Researcher: A lysine on one of the target's helices shares two backbone hydrogen bonds with the nanobody's CDR3. The target is a DUF3841 domain-containing protein from Peptacetobacter sp.: MDNKNNKIVVYTLQTEKVVDKINKEGICFSKEEYVNKKYGESSKIFTTVYSWFAKELNKYVKKPEKAEYPYWVFKDLYNIENSNLDKILKLEIPLDEVVLFDVRDWNRIMCLKYLGESKEDEEVFKNKINQYGVLENKVVLTDFYPDLKKEIMMSWKNLFRNLDILKNGKDVTINGIQGAVWNIKKEWIID

The starting nanobody is: QVQLQESGGGLVQAGGSLRLSCAASGSISPNDLMGWYRQAPGKEREFVAAIVGSDVTLYADSVKGRFTISRDNAKNTVYLQMNSLKPEDTAVYYCAVFPALSNGKPYWGQGTQVTVSS

Here is the predicted structure of the unmutated complex.
Amino acid sequence: MDNKNNKIVVYTLQTEKVVDKINKEGICFSKEEYVNKKYGESSKIFTTVYSWFAKELNKYVKKPEKAEYPYWVFKDLYNIENSNLDKILKLEIPLDEVVLFDVRDWNRIMCLKYLGESKEDEEVFKNKINQYGVLENKVVLTDFYPDLKKEIMMSWKNLFRNLDILKNGKDVTINGIQGAVWNIKKEWIID
Amino acid sequence: QVQLQESGGGLVQAGGSLRLSCAASGSISPNDLMGWYRQAPGKEREFVAAIVGSDVTLYADSVKGRFTISRDNAKNTVYLQMNSLKPEDTAVYYCAVFPALSNGKPYWGQGTQVTVSS
């Protein structure tokens, strides 16, 4: 990872409509409305996680007034599913405009699971939730177990445990680095 | 492009079971939502079930407890196990994939007919 001069190179996959808006207006923002329209009755899975993440992201990168949800970026093309419907943008972004995290941790959060400090912590929580006879995703998607829900969602803050290491470009054992930005600016596009 | 190929539909008596399969070609992420929708004659297409990853599932109330969605991420295939079928389940069933990483349009299969006789 080459983070020279407080900038980082990342990739994002965006629709033609998003690209056209960036080219015409110089900037584009992501809205909750788009997630709801895309997923319909299934949107709760995504809006639950995205709303939590947006609140946390604001602690690291101040949320612009027009932004509601972030755009996702990736350090390497290997982690991006190539689609004929979308365009791959190569971006050079100031480091203070982006948050980086381990894609394996993100995938665990997207599956609505407890994200422990260690595998041992995750096993202890798994035993705890098994005693209640419920699944983590049902706890998160309902209000029937509010204390467990809070415990799971509080654990997601561990997503940010590698932030300083990832921004310094240090080698990690895995190659899956994902990130979030509030917007995509035309001046960030380098390819 | 993602292409979706559905199979497993047919005619079955009430109380019976069917298993639908939908194989996707092309690039599918584990975080992409895969789902089943259905459309009966003269009605709007309605949600049946969805899955993200291996085990985050949602079901329409009308099928809860009778239908089970599952996913094999290595094969890019989603399944719908339909038990205790009722005549009201008669419809064309559509597989769909909703890309997670962009605002891209969902991909839809051609549909497979499920007919439940009384």

Modeller: That lysine is K38, numbering each chain sequentially rather than by an antibody scheme. All structures and outcomes here come from comparing computed predictions, not from measurement.

Researcher: The binder's V52, in CDR2, rests against target F46. What's the verdict on V52→N?

Modeller: Unfavourable, with far weaker predicted binding and no reliable pose. A polar amide probably suits that aromatic surface poorly. The starting design remains the baseline.

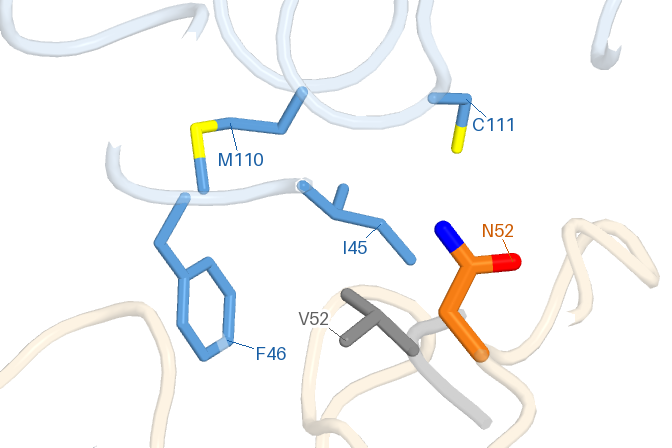
V52→N near target I45, F46, M110 and C111, with the old side chain gray, the new one orange and target residues blue. Each close-up shows one of several predicted models, with close polar atoms joined by dashes; a bond that most other predictions lack is treated as absent in the text.

Researcher: In CDR3, P99 has a backbone hydrogen bond to target K38, and K105 grazes target L85. After P99→N with K105→R, does the binder bind more or less avidly?

Modeller: Far less avidly, the prediction suggests, and its placement becomes uncertain. Proline's rigidity may matter, but the two mutations can't be separated.

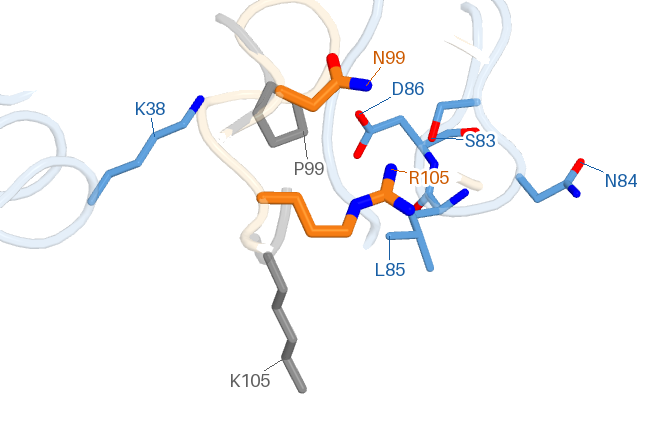
P99→N and K105→R, overlaid on the earlier pose, near target K38, L85 and D86.

Researcher: L33, in CDR1, lies against target Y39 and F46. Briefly: L33→Y plus P99→L, again at the K38 contact, and binding?

Modeller: The pair severely impairs predicted binding, leaving no trustworthy pose. Tyrosine might crowd the aromatic patch, or leucine might loosen CDR3.

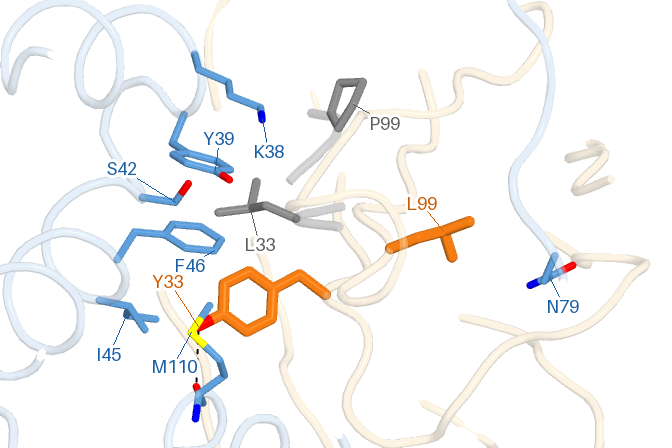
L33→Y and P99→L near target K38, Y39 and F46.

Researcher: V52 meets target F46, and CDR3's L101 meets target F74. Would you expect V52→W with L101→N to destabilise the complex?

Modeller: Yes, it's likely much less stable, with no dependable pose. Tryptophan may be too bulky, and asparagine gives up a hydrophobic contact. Either could be responsible.

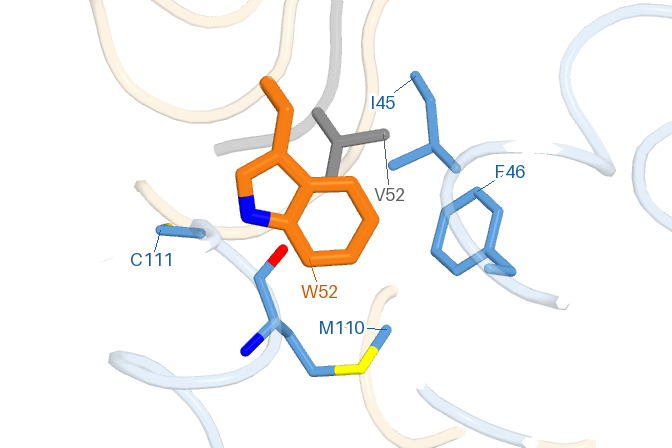
V52→W near target I45, F46, M110 and C111.

Researcher: L33 sits on target Y39 and F46, and CDR2's L58 on target S42 and I45. Does L33→P with L58→W make a better binder?

Modeller: No, a far worse one in the prediction, with no settled placement. Proline could distort the backbone, or tryptophan could collide with the target helix.

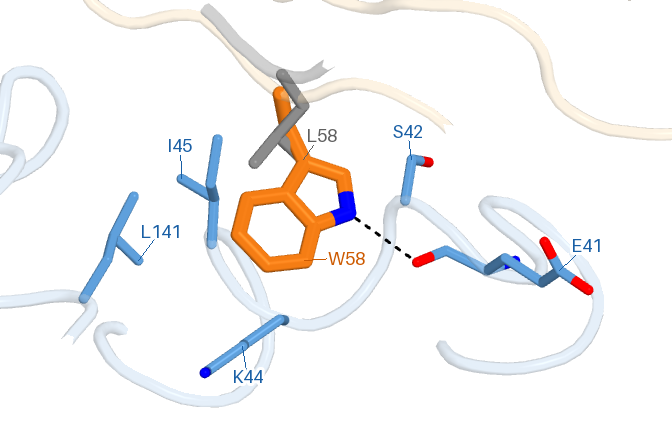
L58→W near target E41, S42, K44 and I45.

Researcher: CDR2's D55 has a salt bridge to target K113 and a backbone hydrogen bond to N137. CDR3's S102 touches target L13 and has a backbone bond to K38. Which direction does binding move with D55→Y and S102→G?

Modeller: Steeply downward, as modelled, and the pose is unresolved. Tyrosine can't form that salt bridge, and glycine may make CDR3 too flexible.

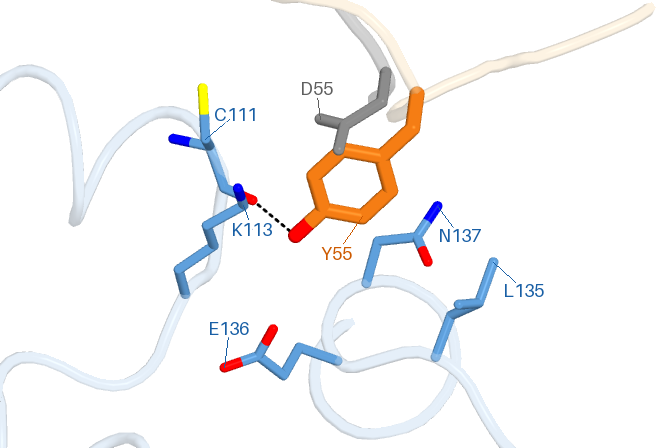
D55→Y near target K113, E136 and N137.

Researcher: What's the verdict on D55→G alone, at that same contact with target K113 and N137?

Modeller: Unfavourable: predicted binding is much weaker, with no credible pose. Both replacements at 55 remove the negative charge, so I infer that pairing with K113 matters.

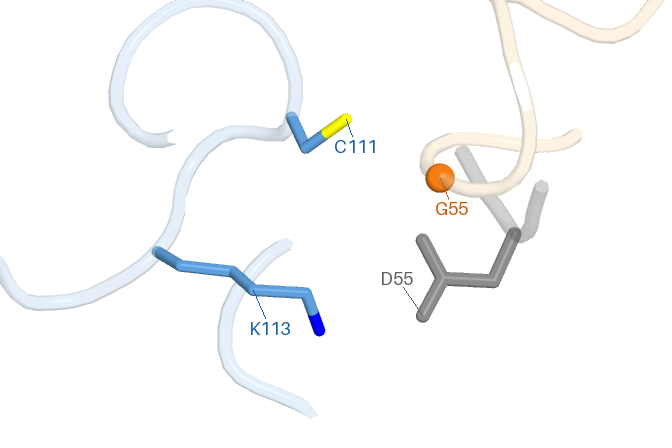
D55→G, overlaid on the earlier pose, near target C111 and K113.

Researcher: Back to P99 and its backbone bond to target K38. After P99→D alone, is binding more or less avid?

Modeller: Much less avid, going by the prediction, and the placement is unreliable. An acid near a lysine sounds attractive, but every variant lacking this proline fares badly. Its ring probably shapes the loop for K38.

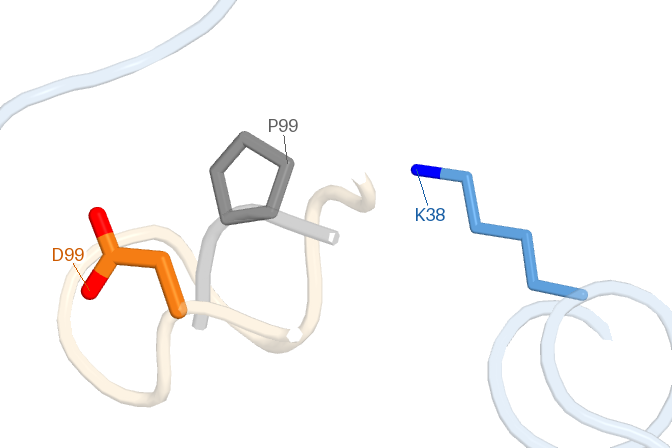
P99→D beside target K38.

Researcher: I28, in CDR1, has no consistent contact with the target. Briefly: I28→V and binding?

Modeller: It sharply impairs predicted binding, and no clear pose emerges. The contacts don't explain that, though I28 might support CDR1 from within. The baseline is still the starting design.

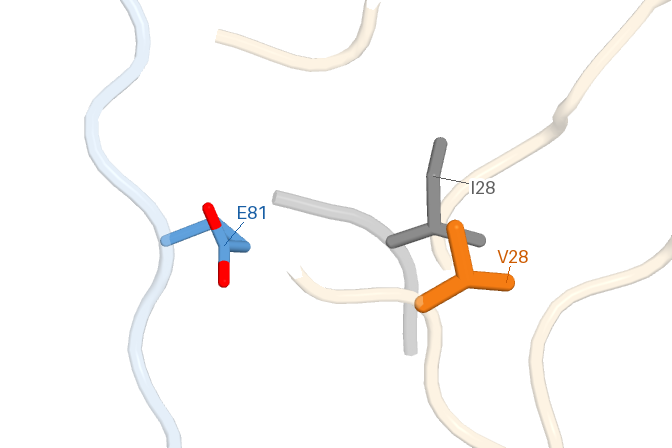
I28→V with target E81.

Researcher: CDR1's S27 just brushes target E81, while L101 rests on target F74. Would you expect S27→L with L101→Y to destabilise the complex?

Modeller: No, it's likely much more stable, and both mutations enter the baseline. Y101 lies against target W72, F74 and Q178 and hydrogen-bonds to W106. L27 only skims target Y78, I80 and E81. Tyrosine's ring and hydroxyl plausibly suit that aromatic, partly polar site, though this round doesn't isolate it.

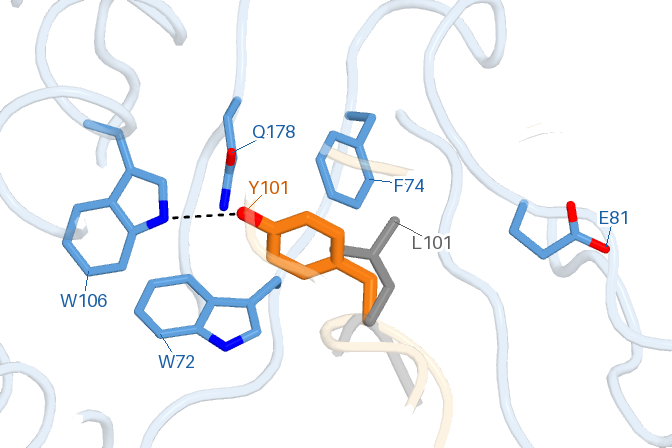
L101→Y among target W72, F74, W106 and Q178.

Researcher: N31, in CDR1, hydrogen-bonds to target N107 and touches M110. Does N31→V make this a better binder?

Modeller: Yes, it's predicted to, and V31 joins the baseline. The hydrogen bond goes, but valine nestles against both N107 and M110, and the binder's Y101 gains a hydrogen bond to target Q178. Nonpolar packing beside methionine may be worth more than the lost bond.

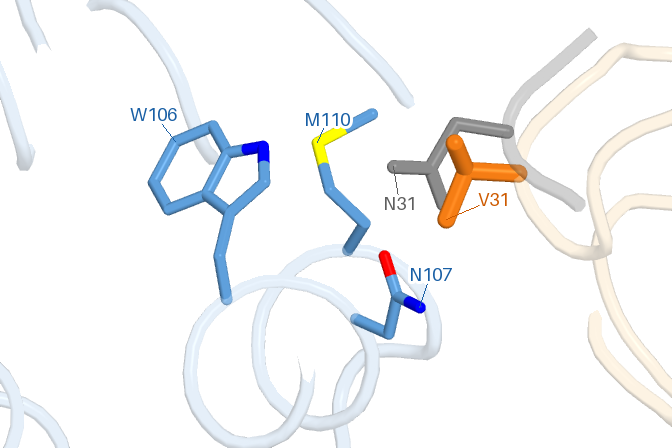
N31→V near target W106, N107 and M110.

Researcher: CDR3's Y107 leans on target E81 and hydrogen-bonds to it. Which direction does binding move with Y107→S?

Modeller: Nowhere much; predicted binding stays about flat. Serine makes no lasting target contact, while the binder's N103 gains a hydrogen bond to target Q14. Either that compensates or the E81 contact contributes little. The baseline keeps Y107.

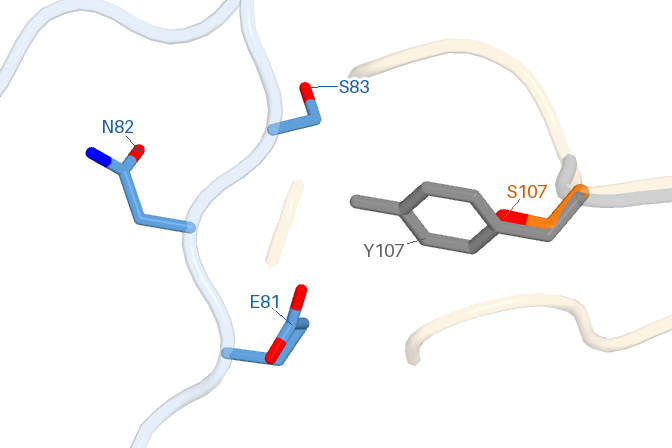
Y107→S near target E81, N82 and S83.

Researcher: V31 sits against target N107 and M110. S102 now hydrogen-bonds to target D86, besides its backbone bond to K38. What's the verdict on V31→T with S102→R?

Modeller: Unfavourable, with weaker predicted binding, so neither is kept. T31 retains valine's partners. R102 keeps the K38 bond, touches target L13 and D86 and forms a salt bridge with E81, but loses the D86 hydrogen bond. Elsewhere, Y101 settles against target W106 and N103 bonds to target Q14. The added contacts don't explain the decline; threonine's polarity or arginine's bulk might.

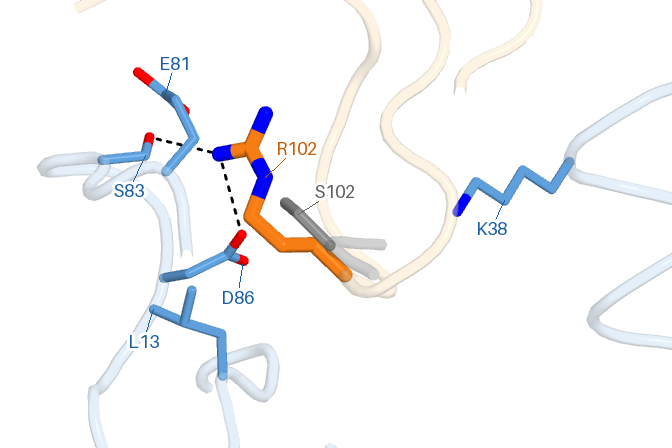
S102→R near target L13, K38, E81 and D86.

Researcher: In this baseline, L27 lies along target N79, I80 and E81, and CDR3's F98 against target K38 and Y39. After L27→I with F98→T, does it bind more or less avidly?

Modeller: Apparently neither; predicted binding looks unchanged, and the baseline stands. Both new residues keep the same partners, and the binder's L33 adds a contact with target S42. An aromatic ring at 98 seems unnecessary, at least in this pairing.

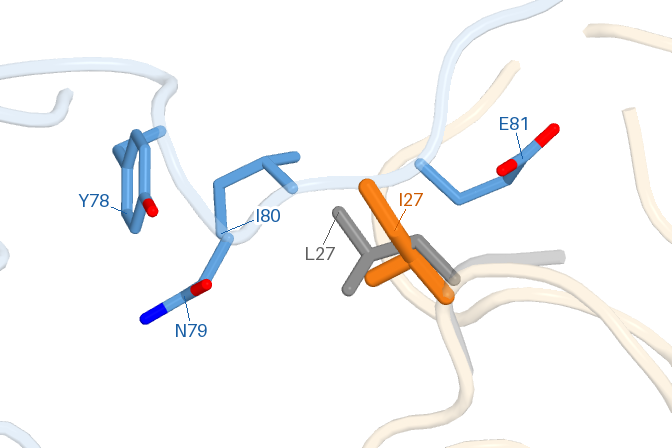
L27→I near target N79, I80 and E81.

Researcher: Briefly: L27→R, at that same contact with target N79, I80 and E81, and binding?

Modeller: No real predicted effect, so L27 stays. Arginine loses that packing and only grazes target Y78. Position 27 therefore seems tolerant, which points to Y101 as the likelier source of the gain from that earlier pair.

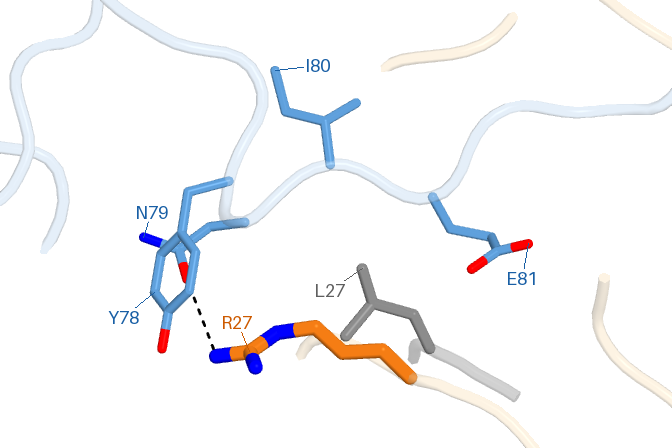
L27→R near target Y78, N79, I80 and E81.

Researcher: Which design comes out best overall?

Modeller: The one carrying S27→L, N31→V and L101→Y. It has a confidently modelled interface and far better predicted binding than the start: QVQLQESGGGLVQAGGSLRLSCAASGLISPVDLMGWYRQAPGKEREFVAAIVGSDVTLYADSVKGRFTISRDNAKNTVYLQMNSLKPEDTAVYYCAVFPAYSNGKPYWGQGTQVTVSS

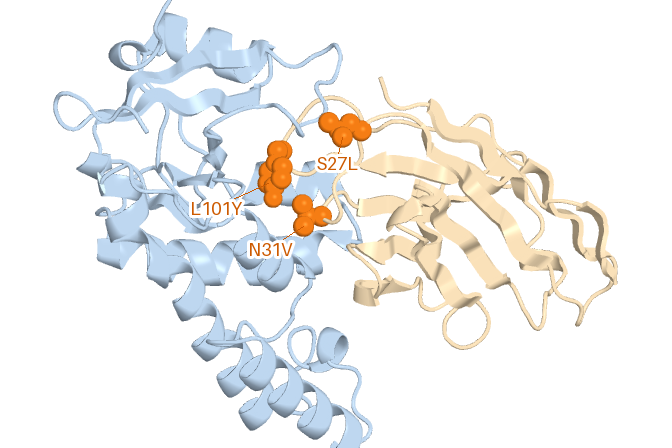
The final complex, with the target pale blue, the binder pale orange and the mutated side chains as orange spheres.

Researcher: So what does this target want from a binder?

Modeller: The predictions favour tyrosine at binder position 101, packing against target W72 and F74 and hydrogen-bonding to W106 and Q178, and a small hydrophobic residue at 31 beside target M110. They favour keeping D55 opposite target K113, V52 against target I45 and F46, and P99 in the CDR3 stretch that bonds to target K38. L33, L58 and S102 also look worth retaining, although they change only in paired mutations.

Positions 27 and 107, and probably 98, have more latitude. The predictions argue against a polar side chain at 52, removing the charge at 55, replacing P99, or shortening I28 even though it has no stable hold on the target.